The site on this target, the molybdopterin synthase sulfur carrier subunit from Betaproteobacteria, posed a problem of mixed chemistry. Small serine and glycine loop residues lay among hydrophobic side chains and charges of both signs, so a binder had to cover nonpolar surface without burying polar groups unpartnered.

The target sequence was: MTFNFSGSLLRFVGYRRQLAYDASTLGNALNALFADYPELRELLMDQDFAFRRTMRLAINSEVIRGDISRPLTPNDSVEIMTAISGG

The starting design, a minibinder of 90 residues, was: DEFIDLKLFTDSNGHYYVFVSFLLVDENGNVLEELEQMIFLKELIKGTVKEVKKRIEKLIKKVKDPNFKKKSKKRAKKFIKRLKKIVANQ

Modelled complex:
């Protein structure tokens, strides 16, 4: 699976637009991402490991409800974006 | 460096979202200019077009400022062109 980053999140991933991980669920993919980029965990997630209301997720260009148990395939593309205008 | 994003998304209800981002960063990573918006298109289509037009006018005014960097002017003009195309297709 591949994460795709745009906008204000780019600075937290070293301005890399794509990161690939070998993970079978959204939650496992996120844990692998946060191991590489720990600052993202607090930015994206609350203390209960749920996406903050300021975030939007899309899988294959479809906006989803960020269910961390959601299965992923190797060809899945996950996009993470902010939902609130920055200044 | 400039990072420009214009991406279209949908949801399971058939609603459209447009992610619009223009980010200008110096060589040290400091953010010089930032525009970032997620636009929902179903119930506010005319209002969304009006909002996008207002942001286009702001960018045009900045591009005309002689203190605005020449390289950034070129990038901002490309971004304005893409926004105008989105508005025209609605």

All structures and effects on binding described here were a model's predictions, presumably reasonable but never measured. Each mutant was made from the incumbent, the best binder design up to that point, and compared with it.

Y17W/S21V was predicted to be deleterious. It enlarged an aromatic ring and replaced a hydroxyl side chain with a branched hydrocarbon, both on the binder's second strand. Neither the starting design nor the mutant could be placed reliably on the target, so contacts offered no explanation.

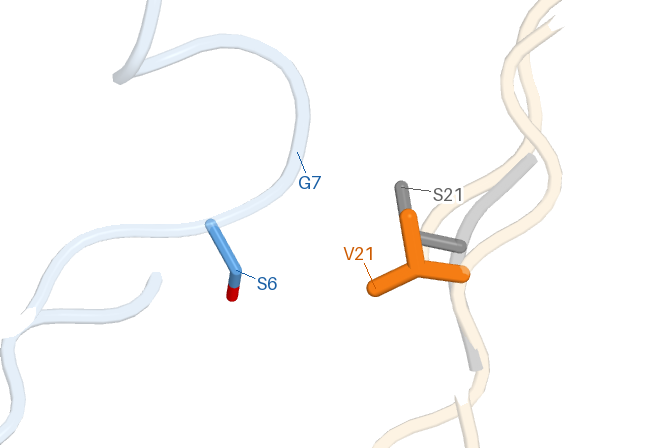
S21V is shown near target S6 and G7, with the old side chain in gray, the new one in orange and target residues in blue. In every panel, a dashed line is a polar contact in that particular model; some don't hold up in repeat predictions, and the text doesn't count them.

D11S/S12A/S21T also gave a poorer predicted binder. The mutations removed a charge from the first strand and a hydroxyl from the following loop, and added a methyl group on the second strand. The binding mode remained uncertain.

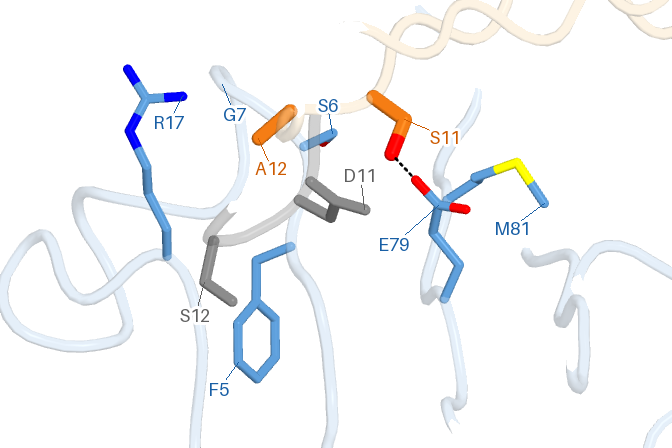
D11S and S12A are shown near target S6, R17, E79 and M81, with the old binder overlaid on the new pose.

With E36R, predicted binding was reduced. This reversed a charge on the third strand, but without a trustworthy pose the loss could not be traced to any target residue.

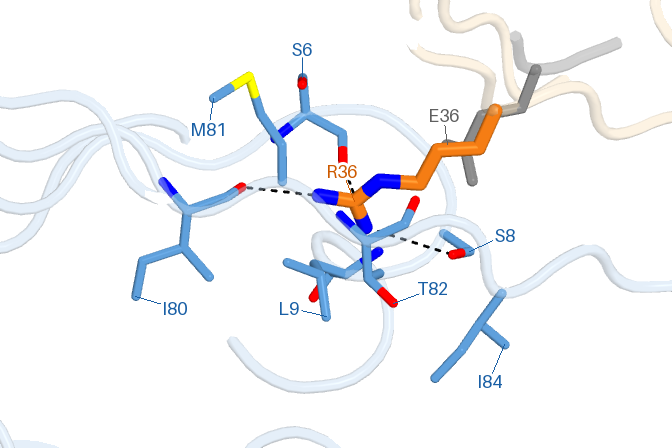
E36R is shown with target S6, S8, M81, T82 and I84.

F3Y/F19Y was predicted to strengthen binding and became the incumbent. With a hydroxyl added to each ring, the binder took up a defined position: its Y3 lay against target L10 and Y15, and its Y19 against target S6 and M81. Tyrosine plausibly suited these partly polar patches by covering hydrocarbon while offering a polar tip. Neither mutation was tested alone, so the credit belonged to the pair.

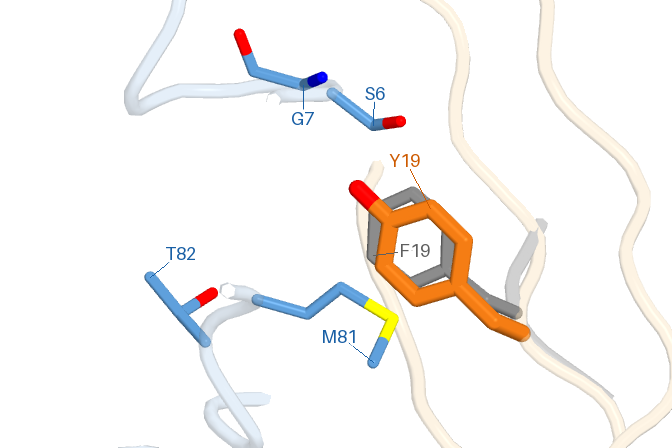
F19Y is shown with target S6, G7, M81 and T82.

L59M was predicted to be beneficial and was carried forward. Neither side chain at this position in the first helix kept contact with the target. Elsewhere, binder L23 met target G7 and the backbone of binder G29 hydrogen-bonded to target Y15, while binder F9 left target V63. The more flexible methionine may have adjusted how the helix supported the sheet.

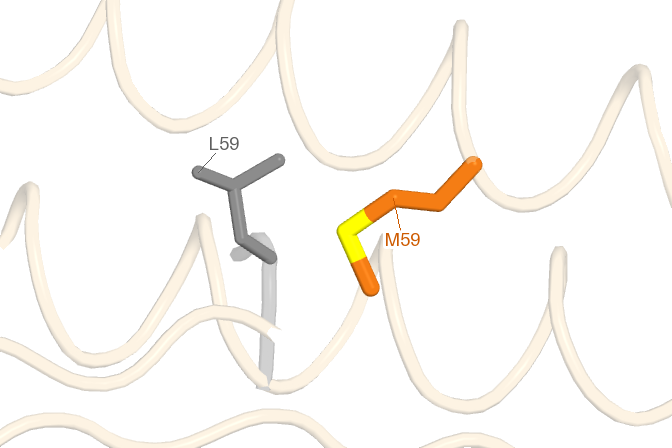
L59M is shown with the old binder overlaid on the new pose and no target residue close enough to draw.

Y3M/F9W/L23F was predicted to be strongly deleterious, and the binder no longer had a reliable placement. In the incumbent, binder Y3 had covered target L10 and Y15, binder L23 had touched target G7, and binder F9 had nestled among target A58, S61, E79 and M81. Tryptophan may have been too large for that space, although either accompanying mutation could also have been responsible.

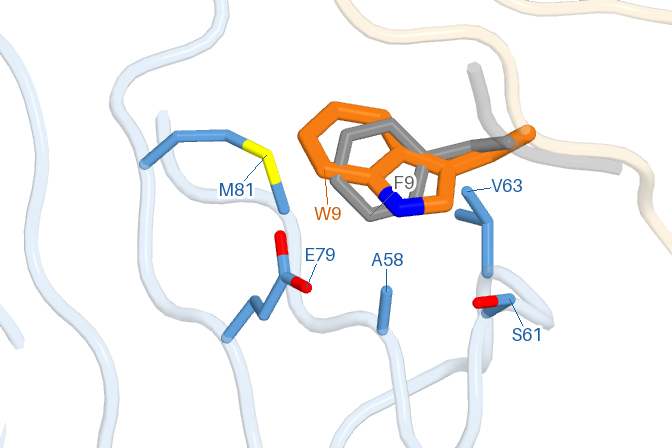
F9W is shown among target A58, S61, V63, E79 and M81.

E33D was predicted to weaken binding. It shortened an acidic side chain on the third strand by one methylene. Neither form engaged the target consistently, which left the result unexplained.

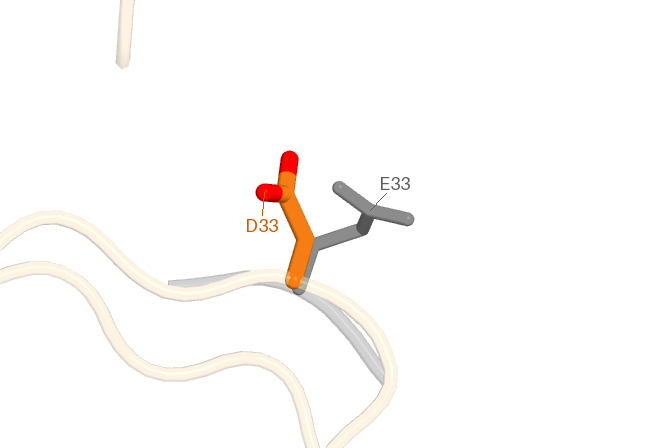
E33D is shown with no target residue close enough to draw.

Y19H/S21A was a poorer predicted binder. Binder Y19 had rested on target S6 and M81 and hydrogen-bonded to the backbone of target G7. Histidine kept the M81 contact but bonded to target S6 instead, perhaps because it lacked tyrosine's reach. Binder residue 21 only grazed target G7 in either form. Among other rearrangements, binder D5 lost its salt bridge to target R17 and replaced binder K7 as a hydrogen-bond partner of target S6.

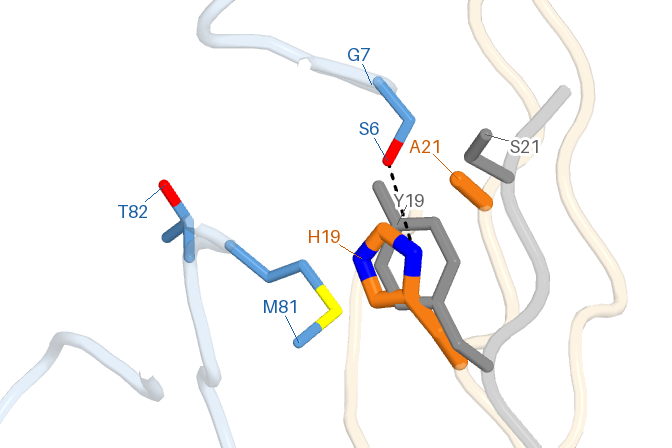
Y19H and S21A are shown with target S6, G7, M81 and T82.

S72V improved predicted binding and was kept. This position in the second helix made no lasting target contact, so the more hydrophobic valine presumably acted through the binder's own packing. Binder E34 gained a salt bridge to target R11 and a contact with target S8, and binder F9 regained target V63. Binder L23 and E36 both lost contact with target G7.

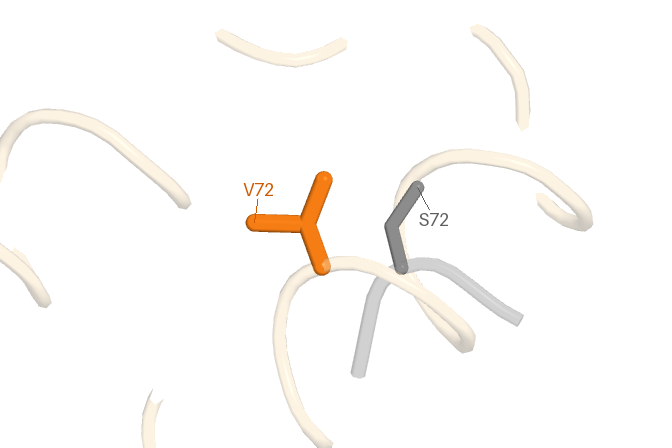
S72V is shown with the old binder overlaid on the new pose and no target residue within drawing range.

K7I was predicted to be deleterious. The binder's lysine had hydrogen-bonded to target S6 and formed a salt bridge with target E79. Isoleucine could do neither and found no stable contact of its own, and binder Y19 also came away from target S6. This single mutation suggested that the position called for a long side chain with a charged, hydrogen-donating tip.

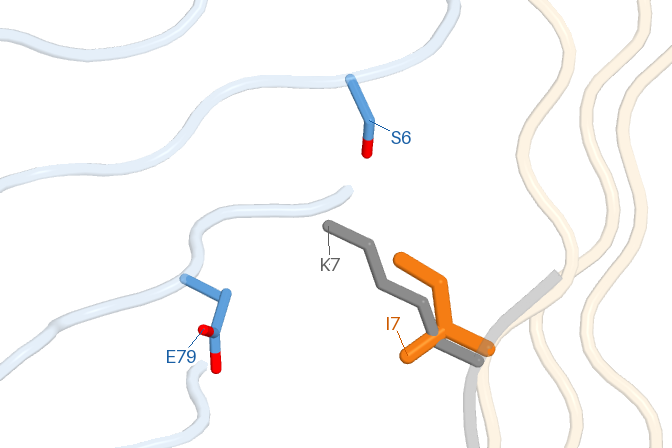
K7I is shown with target S6 and E79.

For L6Q/E33D, predicted binding was reduced. Neither position held onto the target before or after. Binder E36 picked up target G7 and T82, while binder D5 lost its packing against target S6 and binder Y17 left target V63. Because E33D had already fared poorly alone, the loss could not be pinned on L6Q.

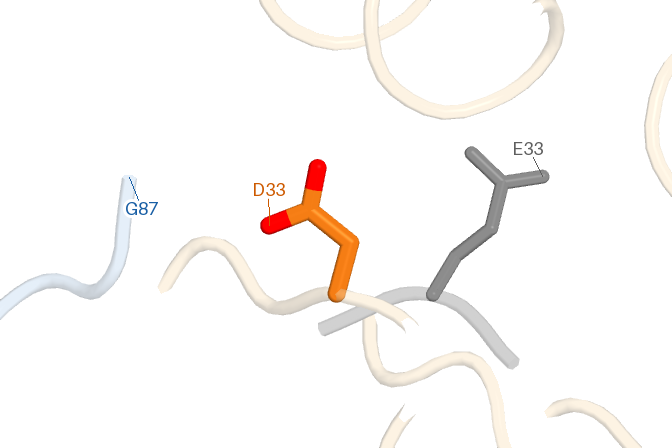
E33D is shown with target G87.

L6Q/E33D/I45T was a better predicted binder, and all three mutations entered the incumbent. It differed from the preceding mutant only by I45T, so that loop mutation made the difference in this background. None of the three residues was in steady touch with the target, and the only contact change, binder E34 leaving target S8, did not explain the gain. A smaller, more polar residue may simply have suited the loop.

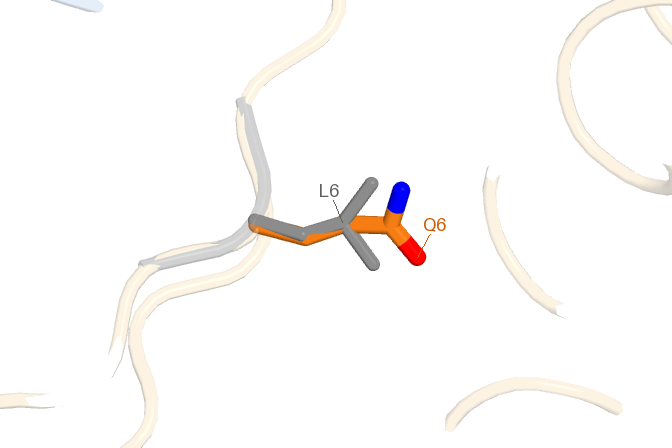
L6Q is shown with no target residue close enough to draw.

D5E/E36K was predicted to weaken binding greatly. Binder E5 still touched target S6 but lacked aspartate's salt bridge to target R17, despite having the same charge. Binder E36 had hydrogen-bonded to both the backbone and side chain of target S8; lysine bonded to target S8 and T82 but gave up the backbone interaction. Binder K7 also lost its bond to target S6. The polar network seemed sensitive to geometry, though the two mutations' effects could not be separated.

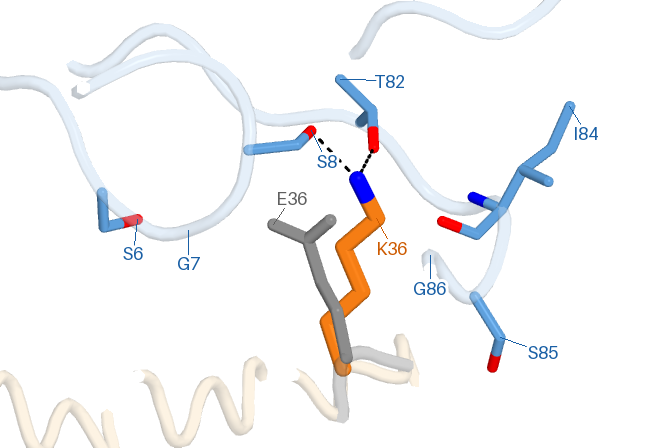
E36K is shown with target S6, G7, S8, T82 and I84.

T10L/Y19M sharply reduced predicted binding. The backbone of binder T10 had paired with those of target S61 and V63, whereas leucine kept only the V63 link. Binder Y19 had lain against target S6 and M81, but methionine merely brushed target S6 and E79. Binder K7 lost its bond to target S6, and binder M38 left target R56. A flexible chain was probably a poor substitute for the flat ring, although both mutations may have contributed.

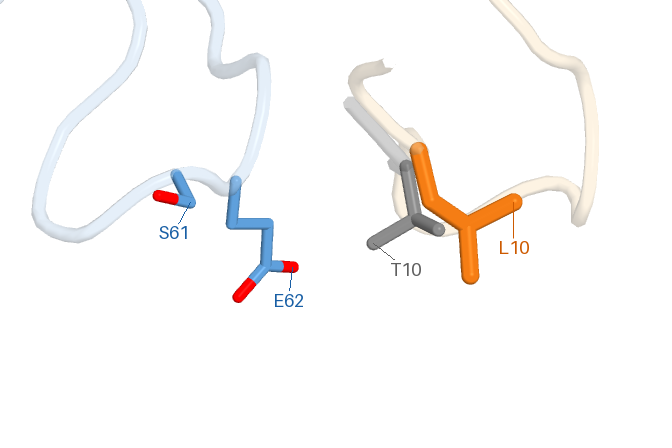
T10L is shown with target S61 and E62.

T10A was predicted to be roughly neutral and was not adopted. Like leucine, alanine kept the backbone bond to target V63 and lost the one to target S61; binder L23 also slipped off target L10. The S61 bond therefore appeared dispensable, pointing to Y19M or leucine's bulk as the cause of the preceding loss.

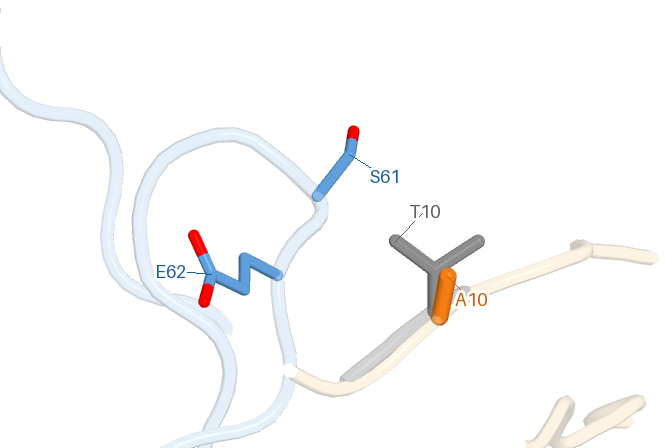
T10A is shown with target S61 and E62.

D11N/Y17F/L23M gave a poorer predicted binder. Binder residue 11 still only skimmed target E62 and V63, and binder F17 sat on target V63 as tyrosine had. Binder M23 extended leucine's contact with target L10 to target G7 and Y15, while binder Y3 lost target R17. The broader contact did not rescue the mutant, and the missing charge or hydroxyl may have mattered in ways the contacts did not reveal.

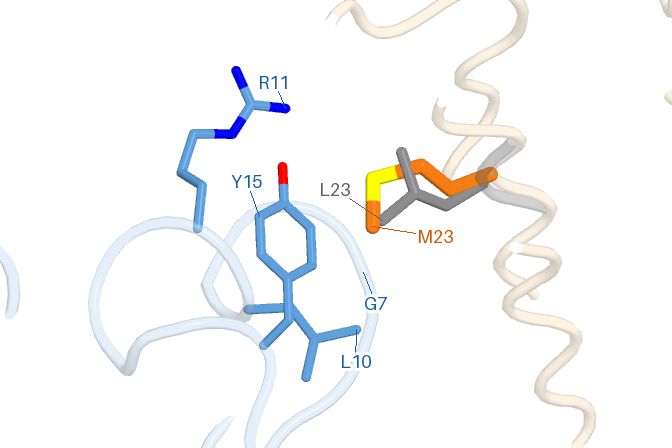
L23M is shown with target G7, L10, R11 and Y15.

D5E/T10F/Y17F was predicted to be deleterious. Binder F10 preserved both backbone bonds and added packing against target S61 and E62, binder F17 stayed on target V63, and the backbone of binder E2 bonded to target R17. However, binder E5 again failed to form the salt bridge to target R17, and binder K7 again lost its bond to target S6. Binder F9 and M38 also left target V63 and A83, respectively. The repeated polar losses cast suspicion on D5E, though it was never isolated.

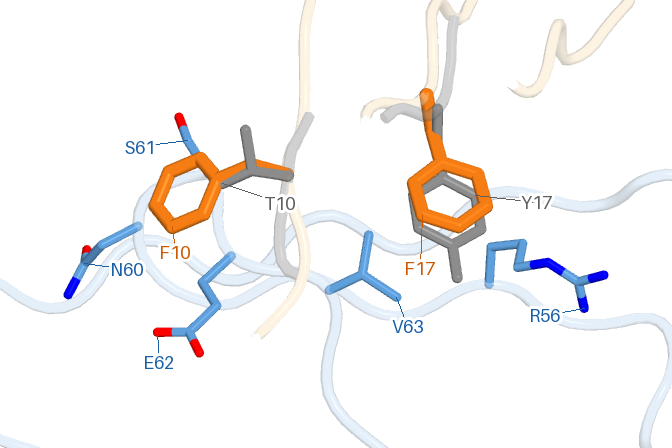
T10F and Y17F are shown with target R56, N60, S61, E62 and V63.

With D5N/K7L, predicted binding was greatly reduced. Removing both charges abolished the salt bridges to target R17 and E79, along with both residues' contacts with target S6. The binder shifted, leaving its N5 just within reach of target G87 and its L7 against target A83, which binder M38 no longer touched. The charged pair had probably helped hold the first strand in place.

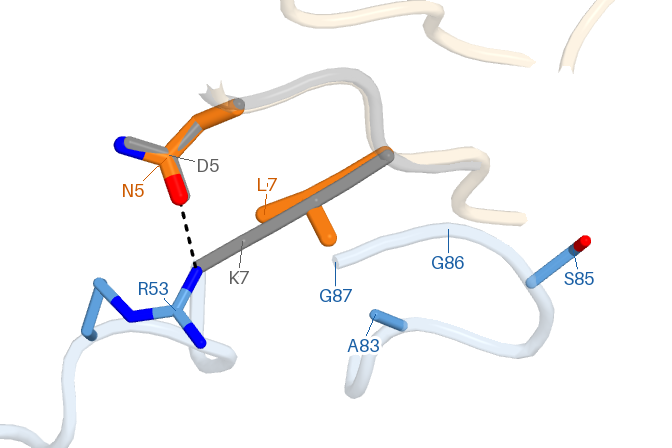
K7L and D5N are shown near target R53, A83, S85 and G87, with the old binder overlaid on the new pose.

The best design carried F3Y/L6Q/F19Y/E33D/I45T/L59M/S72V. It was a far better predicted binder than the start and had a confidently modelled interface.

Its sequence was: DEYIDQKLFTDSNGHYYVYVSFLLVDENGNVLDELEQMIFLKELTKGTVKEVKKRIEKMIKKVKDPNFKKKVKKRAKKFIKRLKKIVANQ

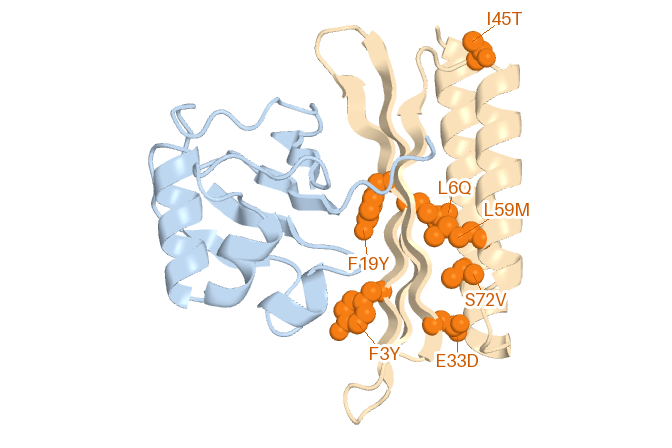
The whole final complex is shown with the target in pale blue, the binder in pale orange and side chains that differ from the start as orange spheres.

The predictions favored a binder sheet that combined aromatic packing with well-placed charges. Binder F9 lay among target A58, S61, V63, E79 and M81, binder Y19 covered target S6 and M81, and binder Y3 met target L10, Y15 and R17. Around them, binder Y17, L23 and V25 covered target V63, L10 and Y15, respectively, and binder M38 spanned target R56, M81 and A83. The preferred polar residues were a short acid at binder position 5 for target R17, lysine at 7 for target S6 and E79, and glutamates at 34 and 36 for target R11 and S8. Binder position 10 contributed through its backbone and tolerated alanine.

Predicted binding suffered in mutants that made binder position 7 hydrophobic, lengthened or neutralized binder D5, reversed the charge of binder E36, enlarged binder F9, or replaced binder Y19 with histidine or methionine, although most of these came with other mutations. Once a pose was established, the predictions favored preserving this face and adjusting the helices and loop away from the interface, as at binder positions 45, 59 and 72.